# Fitting a nanobody to a bacterial DUF4160 protein

How can one binder satisfy a surface that is both oily and charged? On this bacterial DUF4160 domain-containing protein, leucine, isoleucine and alanine share a helical face with arginine, lysine and glutamate, beside a short strand. Nonpolar groups benefit from burial, while charged groups need water or a polar partner.

Target sequence: MPKISEFFGIRIFMYWNDHNPPHFHAEYNDLKALISIQDGVVIEGMLPNRQLKLVLAWCEIHKSELMENWLIAEQHGEIHKIKPLQ

Starting nanobody (VHH): QVQLVESGGGMVQPGGSLRLSCAASGFTFSDAFMSWVRRAPGKGPEWVSSIEEKSGGKLYADSVKGRFTISRDNAKNTLYLQMNSLKPEDTALYYCAKNTISYGKITFDWGQGTQVTVSS

Folding the sequences together gives this model.
């Protein structure tokens, strides 16, 4: 499972050929959330408010790169790392 | 209507200082998680710094730690970035951004940016 970024203890993953809508997975400690790339909302799960705000800021900053990775992942291609909040 | 208006950019020599301001309106400023983001010529956006709601914690990118200071004045609805020891690689368009949680959704808004140019 490819980790595409990590910052402030938050790990970001994107899976090949995953279900709609375009999303990524964020993990913090034992909490997990699915984040809609285009809408900037939590689809499933939860993160603490501080971590969620960091993830959503990161998502908005890197939205084009995240959508590009999603399209690559739909074709089972090589997903790219994305610059962390670091 | 949310508005974020950056100011304070300009040209400065390496080693110089600038103070950026972001005037905010149309939302409860003290409840907003605020960020500075920059975009250098030919590059994608780069996170610079964030400050949590109220008088919360401050976060900095490694490339600016020790040189930049983020702050907020909740009475004046203004976000600041004090930039010291500026380098040519700090040249960029600097944006003020906010996100808030409302009705289970995060809204994210940007200002228009203010240009910082560091060159001899």
């Amino acid at each position: 499972m490819p980790k595409i970024s990590e910052f402030f203890g938050i790990r970001i993953f994107m899976y090949w050929n995953d279900h709609n809508p375009p999303h990524f997975h964020a993990e913090y400690n034992d909490l997990k959330a699915l984040i809609s790339i285009q809408d900037g909302v939590v689809i499933e799960g939860m993160l603490p408010n501080r971590q969620l705000k960091l993830v959503l800021a990161w998502c908005e900053i890197h939205k084009s790169e995240l959508m590009e990775n999603w399209l690559i992942a739909e074709q089972h291609g090589e997903i790219h790392k994305i610059k962390p909040l670091q | 209507q949310v508005q974020l208006v950056e100011s304070g950019g300009g040209m400065v020599q390496p080693g110089g200082s600038l103070r950026l301001s972001c005037a905010a309106s149309g939302f409860t400023f003290s409840d907003a998680f605020m960020s500075w983001v920059r975009r250098a010529p030919g590059k994608g956006p780069e996170w610079v710094s964030s400050i949590e709601e109220k008088s919360g914690g401050k976060l900095y990118a490694d490339s600016v730690k020790g040189r930049f200071t983020i702050s907020r004045d909740n009475a004046k609805n203004t976000l600041y970035l004090q930039m010291n020891s500026l380098k040519p690689e700090d040249t960029a368009l600097y944006y003020c951004a906010k996100n808030t949680i409302s009705y289970g959704k995060i809204t994210f808004d940007w200002g228009q940016g203010t240009q910082v140019t560091v060159s001899s």

All structures and changes in binding described here are computed, not measured. Numbering runs sequentially along each chain and follows no antibody scheme. Every mutation is made in the binder, on the best design so far; CDR1, CDR2 and CDR3 are its binding loops.

## Design 1: glycine 57 to glutamate

Does this mutation make the binder–target association less stable?

Prediction: No, stability is about the same.

In CDR2, Gly57 has no steady partner. Glu57 forms a salt bridge with target Arg50, but binder Glu52 loses its own bridge to that arginine. Trading one charge pair for another probably gains little. The starting design stays.

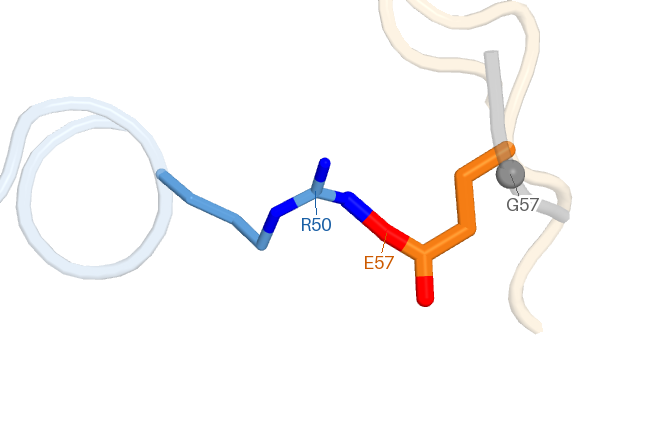
Glycine 57 to glutamate is shown near target Arg50, with the old residue gray, the new one orange and the target blue. These views use one predicted model apiece and draw its polar contacts as dashes; the text counts only contacts that most of the models share.

## Design 2: phenylalanine 33 to valine, lysine 105 to threonine, isoleucine 106 to leucine

Do these mutations affect how the binder binds?

Prediction: They seem to, as binding weakens.

Phe33 in CDR1 rests against target Lys53 and Leu54. In CDR3, Lys105 meets target Val41 and Ile106 meets target Leu56. Shortening or reshaping these side chains may loosen the packing, but the variant has no reliable pose and no mutation can be singled out.

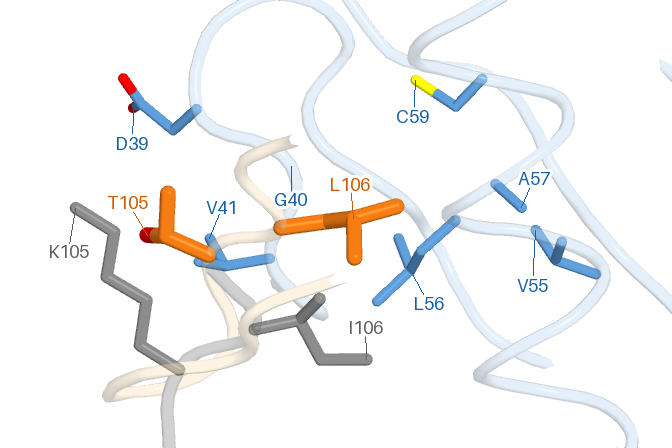
Isoleucine 106 to leucine and lysine 105 to threonine are overlaid on the earlier pose, with target Asp39, Gly40, Val41, Val55, Leu56, Ala57 and Cys59.

## Design 3: phenylalanine 33 to tyrosine, glutamate 52 to histidine, leucine 59 to tryptophan

Consider this combination. Does it raise, lower or preserve binding?

Prediction: It lowers it.

In CDR2, histidine removes the negative charge paired with target Arg50, and tryptophan adds bulk where Leu59 fits against target Phe8 and Leu54. The binder's ring at 33 also gains a hydroxyl. Any of these could be responsible, and the new contacts are uncertain.

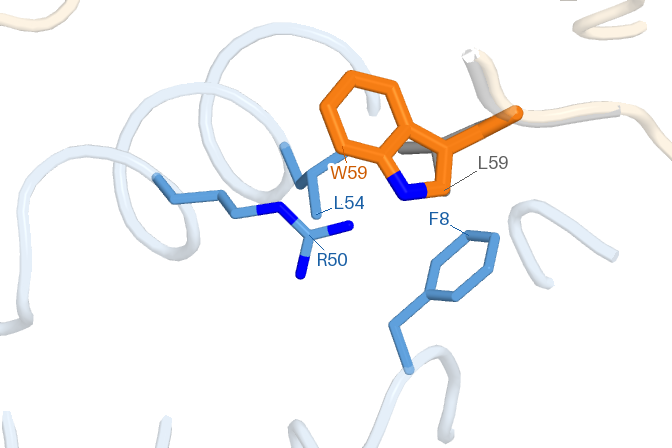
Leucine 59 to tryptophan is overlaid on the earlier pose, with target Phe8, Arg50 and Leu54.

## Design 4: phenylalanine 108 to valine

After this mutation, does the binder attach better than before?

Prediction: No, it attaches less well.

Phe108 in CDR3 lies against target Ala57 and Glu60. Valine probably cannot span the same patch, though its placement is unresolved. The starting design remains the best so far.

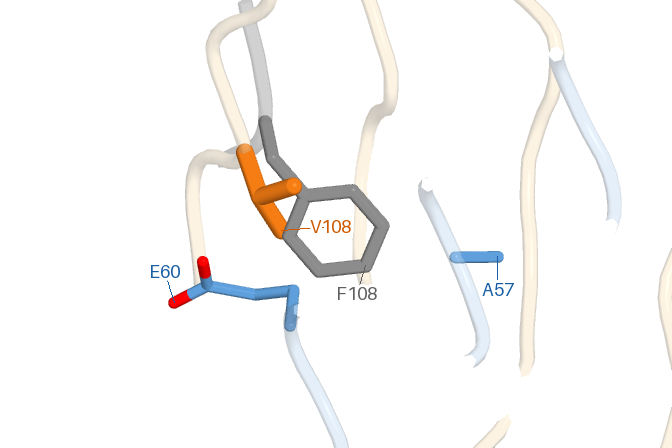
Phenylalanine 108 to valine is shown with target Ala57 and Glu60.

## Design 5: isoleucine 106 to glycine

How does this variant stack up against the best design so far on binding?

Prediction: It comes out ahead.

Ile106 leans on target Leu56. Glycine gives up that side chain and makes a backbone-to-backbone hydrogen bond with target Gly40. Binder Gly104 adds another with target Val42, while binder Ile101 takes over the contact with Leu56. A small, flexible residue apparently lets CDR3 settle along the target strand. Gly106 is carried forward.

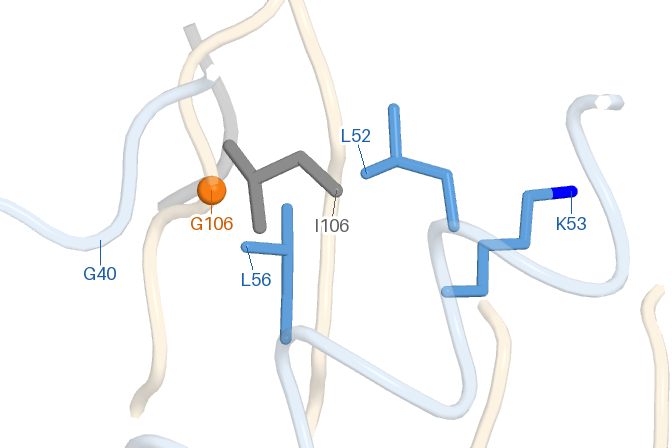
Isoleucine 106 to glycine is shown with target Gly40, Leu52, Lys53 and Leu56.

## Design 6: phenylalanine 33 to tyrosine, isoleucine 101 to phenylalanine, glycine 106 to leucine

Could these mutations give the binder a tighter hold?

Prediction: No, a far looser hold.

Binder Ile101 nestles among target Leu52, Lys53 and Leu56, where a ring may not fit. Restoring a side chain at binder position 106 could undo the strand pairing, and Tyr33 adds a hydroxyl to accommodate. Without a dependable structure, these remain possibilities.

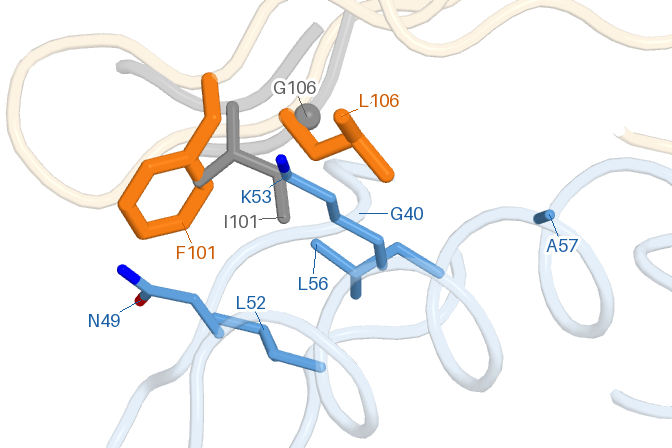
Isoleucine 101 to phenylalanine and glycine 106 to leucine are shown with target Gly40, Asn49, Leu52, Lys53, Leu56 and Ala57.

## Design 7: asparagine 99 to tryptophan

Does this mutation make the association less stable?

Prediction: Yes, it becomes less stable.

Asn99 in CDR3 hydrogen-bonds to the backbone of target Lys53. Tryptophan instead presses against target Lys53 and Leu56, but binder Phe33 loses target Leu54, binder Glu53 stops packing against Lys53, and binder Gly104 loses its bond to target Val42. The large ring seems to disturb more than it adds.

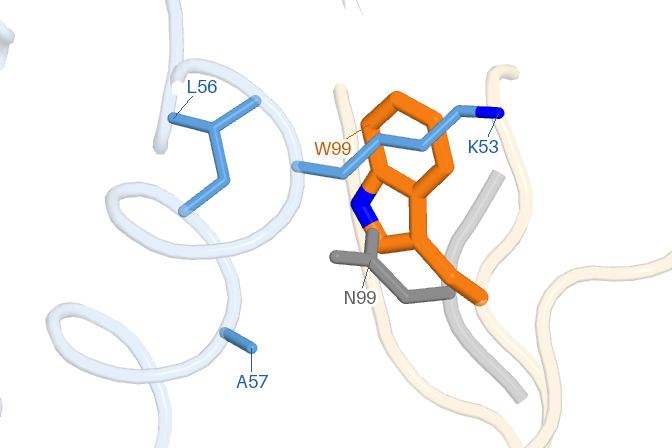
Asparagine 99 to tryptophan is shown with target Lys53, Leu56 and Ala57.

## Design 8: phenylalanine 108 to tyrosine

Does this mutation affect binding?

Prediction: It seems to, as binding weakens.

Tyrosine keeps the ring that meets target Ala57 and Glu60 but adds a hydroxyl. Burying that group without a partner would be costly, although the pose is too uncertain to confirm this.

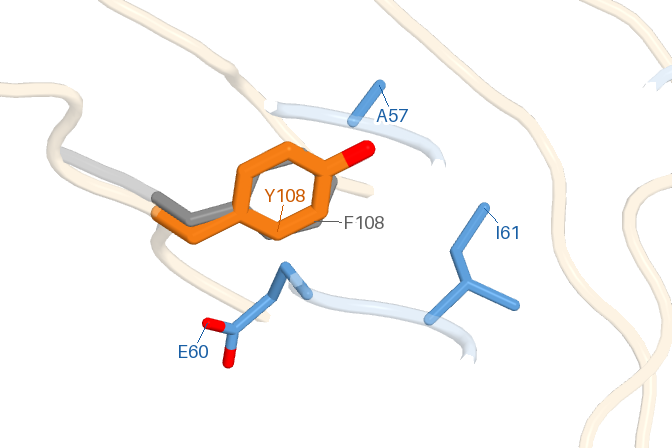
Phenylalanine 108 to tyrosine is shown with target Ala57, Glu60 and Ile61.

## Design 9: phenylalanine 108 to leucine

Consider leucine here. Does it raise, lower or preserve binding?

Prediction: It lowers it.

Leucine is nonpolar but lacks the flat face that phenylalanine offers target Ala57 and Glu60. No trustworthy pose emerges, yet the result suggests that shape matters as well as oiliness.

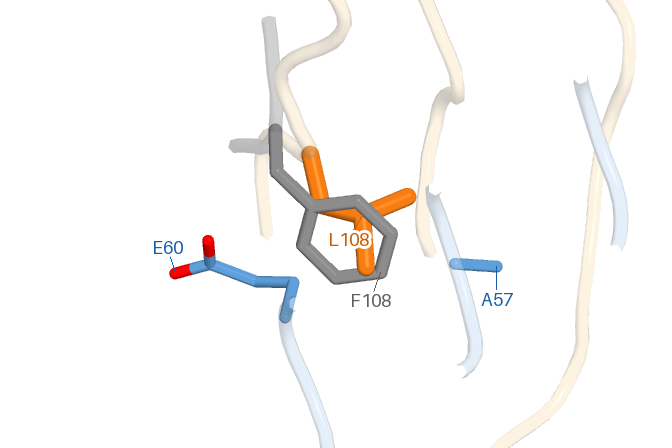
Phenylalanine 108 to leucine is shown with target Ala57 and Glu60.

## Design 10: glutamate 52 to aspartate, glutamate 53 to tyrosine, asparagine 99 to glutamine

With these mutations, does the binder attach better?

Prediction: No, it attaches far less well.

Binder Glu52 pairs with target Arg50, while binder Glu53 and Asn99 engage the charge and backbone of target Lys53, respectively. The mutations shorten one acid, remove the other and lengthen the amide. Polar bonds depend on distance, so each could suffer, but the new geometry is unknown.

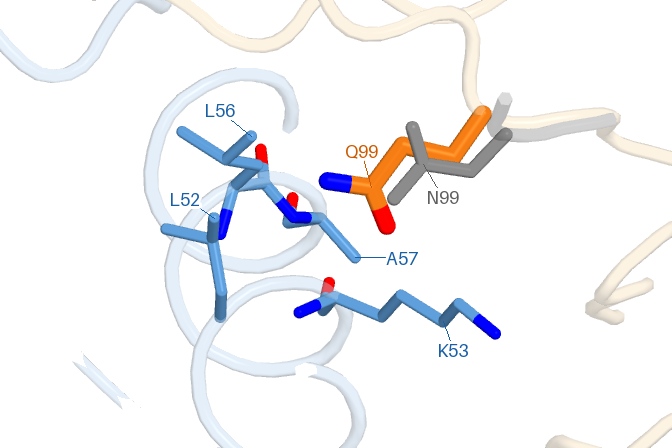
Asparagine 99 to glutamine is overlaid on the earlier pose, with target Leu52, Lys53, Leu56 and Ala57.

## Design 11: phenylalanine 108 to asparagine

How does this variant compare with the best design so far on binding?

Prediction: It falls far behind.

A small polar amide replaces the ring covering target Ala57 and Glu60. The variant cannot be placed reliably, but losing both size and nonpolar character plausibly explains the large drop.

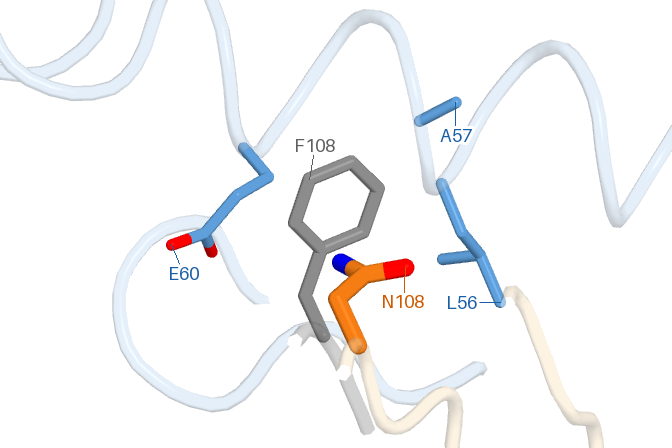
Phenylalanine 108 to asparagine is shown with target Leu56, Ala57 and Glu60.

## Design 12: glutamate 52 to glutamine

Could this mutation tighten the binder's hold?

Prediction: No, the hold is far looser.

Glutamine has nearly the shape of glutamate but cannot form its salt bridge with target Arg50. Although the new contacts are unresolved, this single change suggests that negative charge matters here.

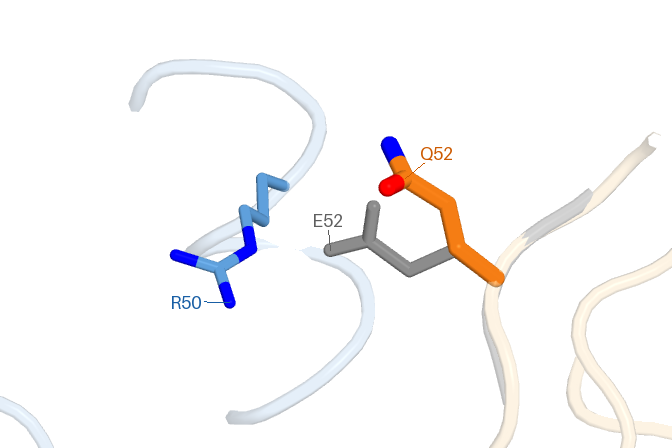
Glutamate 52 to glutamine is overlaid on the earlier pose, with target Arg50.

## Design 13: glutamate 53 to lysine, isoleucine 101 to leucine, glycine 104 to lysine

Do these mutations make the association less stable?

Prediction: Yes, much less stable.

A positive charge replaces the acid paired with target Lys53, inviting repulsion. Leucine reshapes the side chain facing target Leu52, Lys53 and Leu56, and another lysine adds bulk where the binder backbone meets target Val42. No clear pose separates these effects.

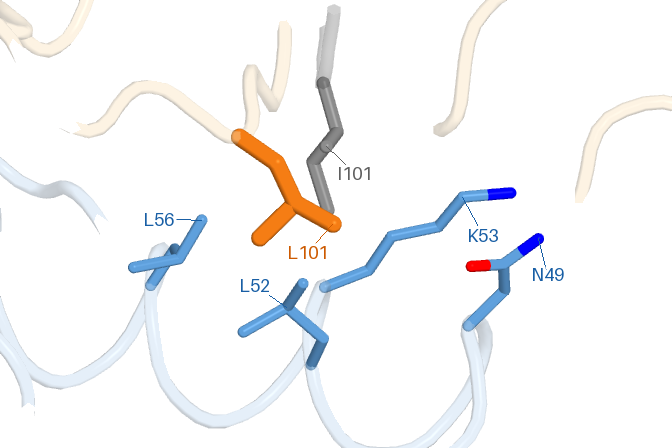
Isoleucine 101 to leucine is overlaid on the earlier pose, with target Asn49, Leu52, Lys53 and Leu56.

## Design 14: glycine 57 to glutamate

Does this mutation affect binding when the binder carries Gly106?

Prediction: It seems to, as binding improves.

Where glycine has no lasting contact, Glu57 again bridges to target Arg50. Binder Glu52 again leaves that arginine, but now pairs with target Lys53. Both acids have partners, which may explain the difference from design 1. Binder Trp47 also regains a contact with target Gln86. Glu57 is carried forward.

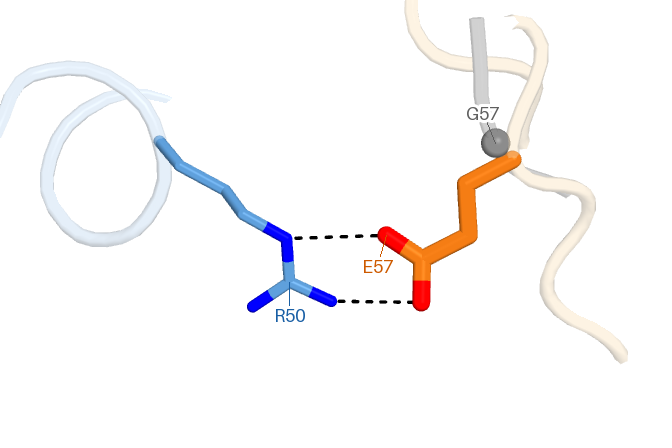
Glycine 57 to glutamate is shown with target Arg50.

## Design 15: phenylalanine 33 to arginine, glutamate 52 to aspartate, glutamate 57 to arginine

Consider these together. Do they raise, lower or preserve binding?

Prediction: They lower it sharply.

Arginines replace the ring against target Lys53 and Leu54 and the acid paired with target Arg50, while aspartate shortens the reach toward Lys53. Repulsion between positive charges is a reasonable inference, though no convincing pose is available to check it.

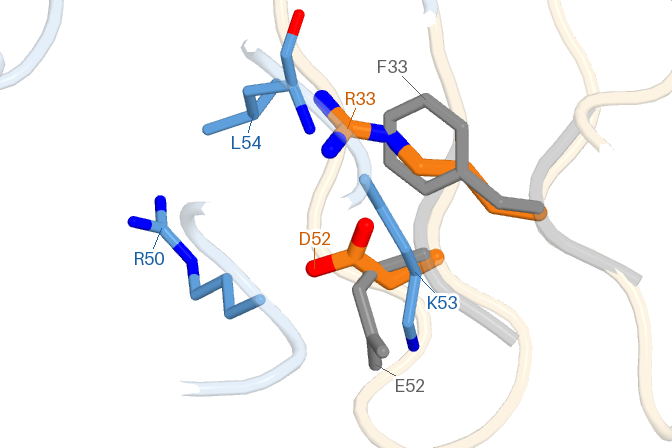
Phenylalanine 33 to arginine and glutamate 52 to aspartate are overlaid on the earlier pose, with target Arg50, Lys53 and Leu54.

## Design 16: phenylalanine 33 to tryptophan, asparagine 99 to leucine, serine 102 to aspartate

After these mutations, does the binder attach better?

Prediction: Yes, it attaches better.

Trp33 keeps the contacts with target Lys53 and Leu54 and also reaches Ala57. Leu99 trades a hydrogen bond for packing against target Lys53. Position 102 in CDR3 has no steady contact before or after.

Elsewhere, binder Phe108 gains target Leu56, binder Leu59 exchanges target Phe8 for Arg50, and binder Trp47 loses target Gln86. Fuller coverage of the helix may explain the gain, but the credit belongs to the set. All three mutations are carried forward.

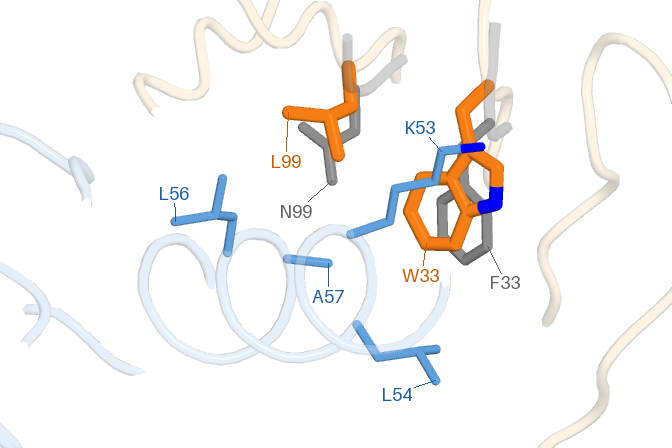
Phenylalanine 33 to tryptophan and asparagine 99 to leucine are shown with target Lys53, Leu54, Leu56 and Ala57.

## Design 17: tryptophan 33 to phenylalanine, tyrosine 103 to serine, phenylalanine 108 to leucine

How does this variant stack up against the best design so far on binding?

Prediction: It falls behind.

Binder position 33 loses target Leu54 and Ala57, and position 108 loses target Leu56 and Ala57. Position 103 in CDR3 only grazes target Val41 either way. Binder Leu99 picks up Leu56 and Ala57, apparently too little compensation for the smaller side chains.

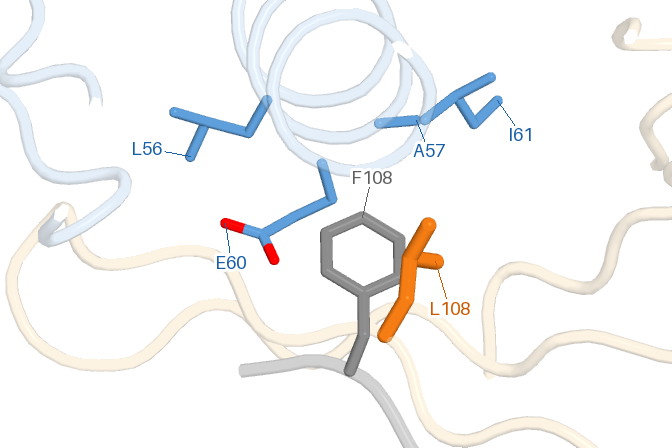
Phenylalanine 108 to leucine is shown with target Leu56, Ala57, Glu60 and Ile61.

## Design 18: isoleucine 101 to tryptophan, glycine 104 to tyrosine, phenylalanine 108 to histidine

Could this combination give a tighter hold?

Prediction: No, a much looser one.

Large rings replace the isoleucine against the target helix and the glycine bonded to target Val42. Histidine brings polarity to the patch at target Leu56, Ala57 and Glu60. Crowding and poorer nonpolar packing are both plausible, but the arrangement remains uncertain.

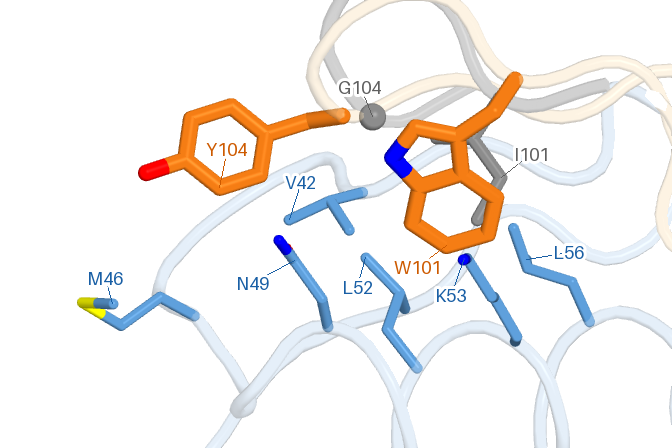
Isoleucine 101 to tryptophan and glycine 104 to tyrosine are shown with target Val42, Met46, Asn49, Leu52, Lys53 and Leu56.

## Design 19: phenylalanine 108 to tyrosine

Does this mutation, now made on design 16, destabilize the association?

Prediction: Yes, it becomes far less stable.

Tyr108 keeps target Ala57 and Glu60 but loses Leu56, and binder Trp33 loses target Leu54. Binder Glu52 regains a bridge to target Arg50. The hydroxyl may unsettle the packing, though these modest shifts do not fully explain so large a drop.

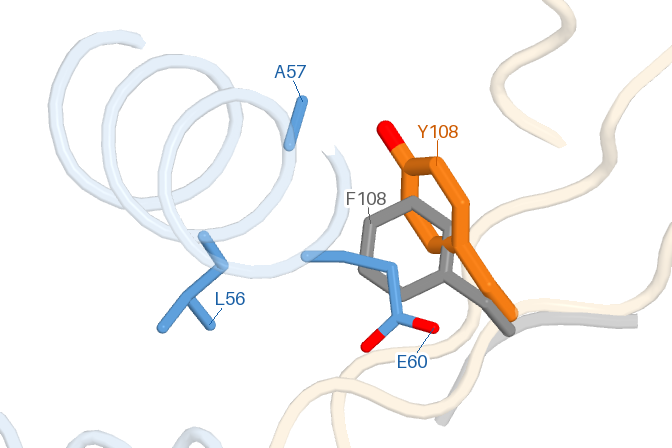
Phenylalanine 108 to tyrosine is shown with target Leu56, Ala57 and Glu60.

## What this target wants from a binder

Design 16 is the best overall, with a confidently modelled interface and far better predicted binding than the start. It differs from the start by Trp33, Glu57, Leu99, Asp102 and Gly106.

Final sequence: QVQLVESGGGMVQPGGSLRLSCAASGFTFSDAWMSWVRRAPGKGPEWVSSIEEKSGEKLYADSVKGRFTISRDNAKNTLYLQMNSLKPEDTALYYCAKLTIDYGKGTFDWGQGTQVTVSS

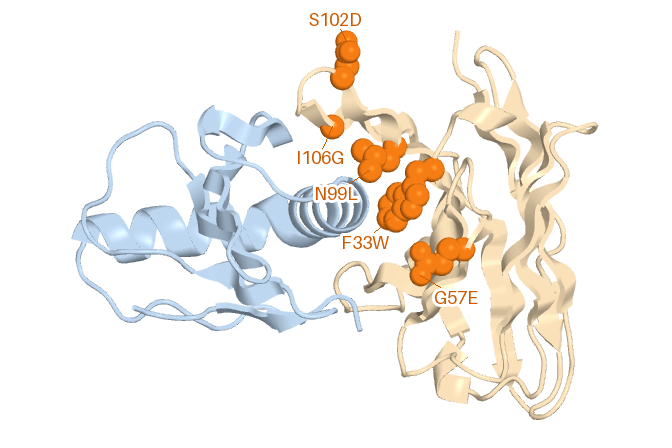
The whole final complex shows the target in pale blue, the binder in pale orange and the side chains that differ from the start as orange spheres.

On the target helix, the predictions favor closely fitted nonpolar side chains: binder Phe108 and Ile101, with Trp33 and Leu99 supported as part of a set that includes Asp102. Every replacement tried for Phe108 lowers predicted binding, even tyrosine.

Opposite target Arg50 and Lys53, they favor glutamates at binder positions 52, 53 and 57. Along the strand, they favor glycines at 104 and 106, whose backbones pair with target Val42 and Gly40. The binder's framework, never varied here, completes the modelled interface, notably with Trp47 against target Phe8, Ile61 and Leu85, and Glu46 paired with target Lys83.

The predictions argue against neutralizing or reversing the CDR2 acids, crowding the CDR3 glycines, and placing large rings at binder positions 99 or 101, although several of these cautions rest on combined mutations.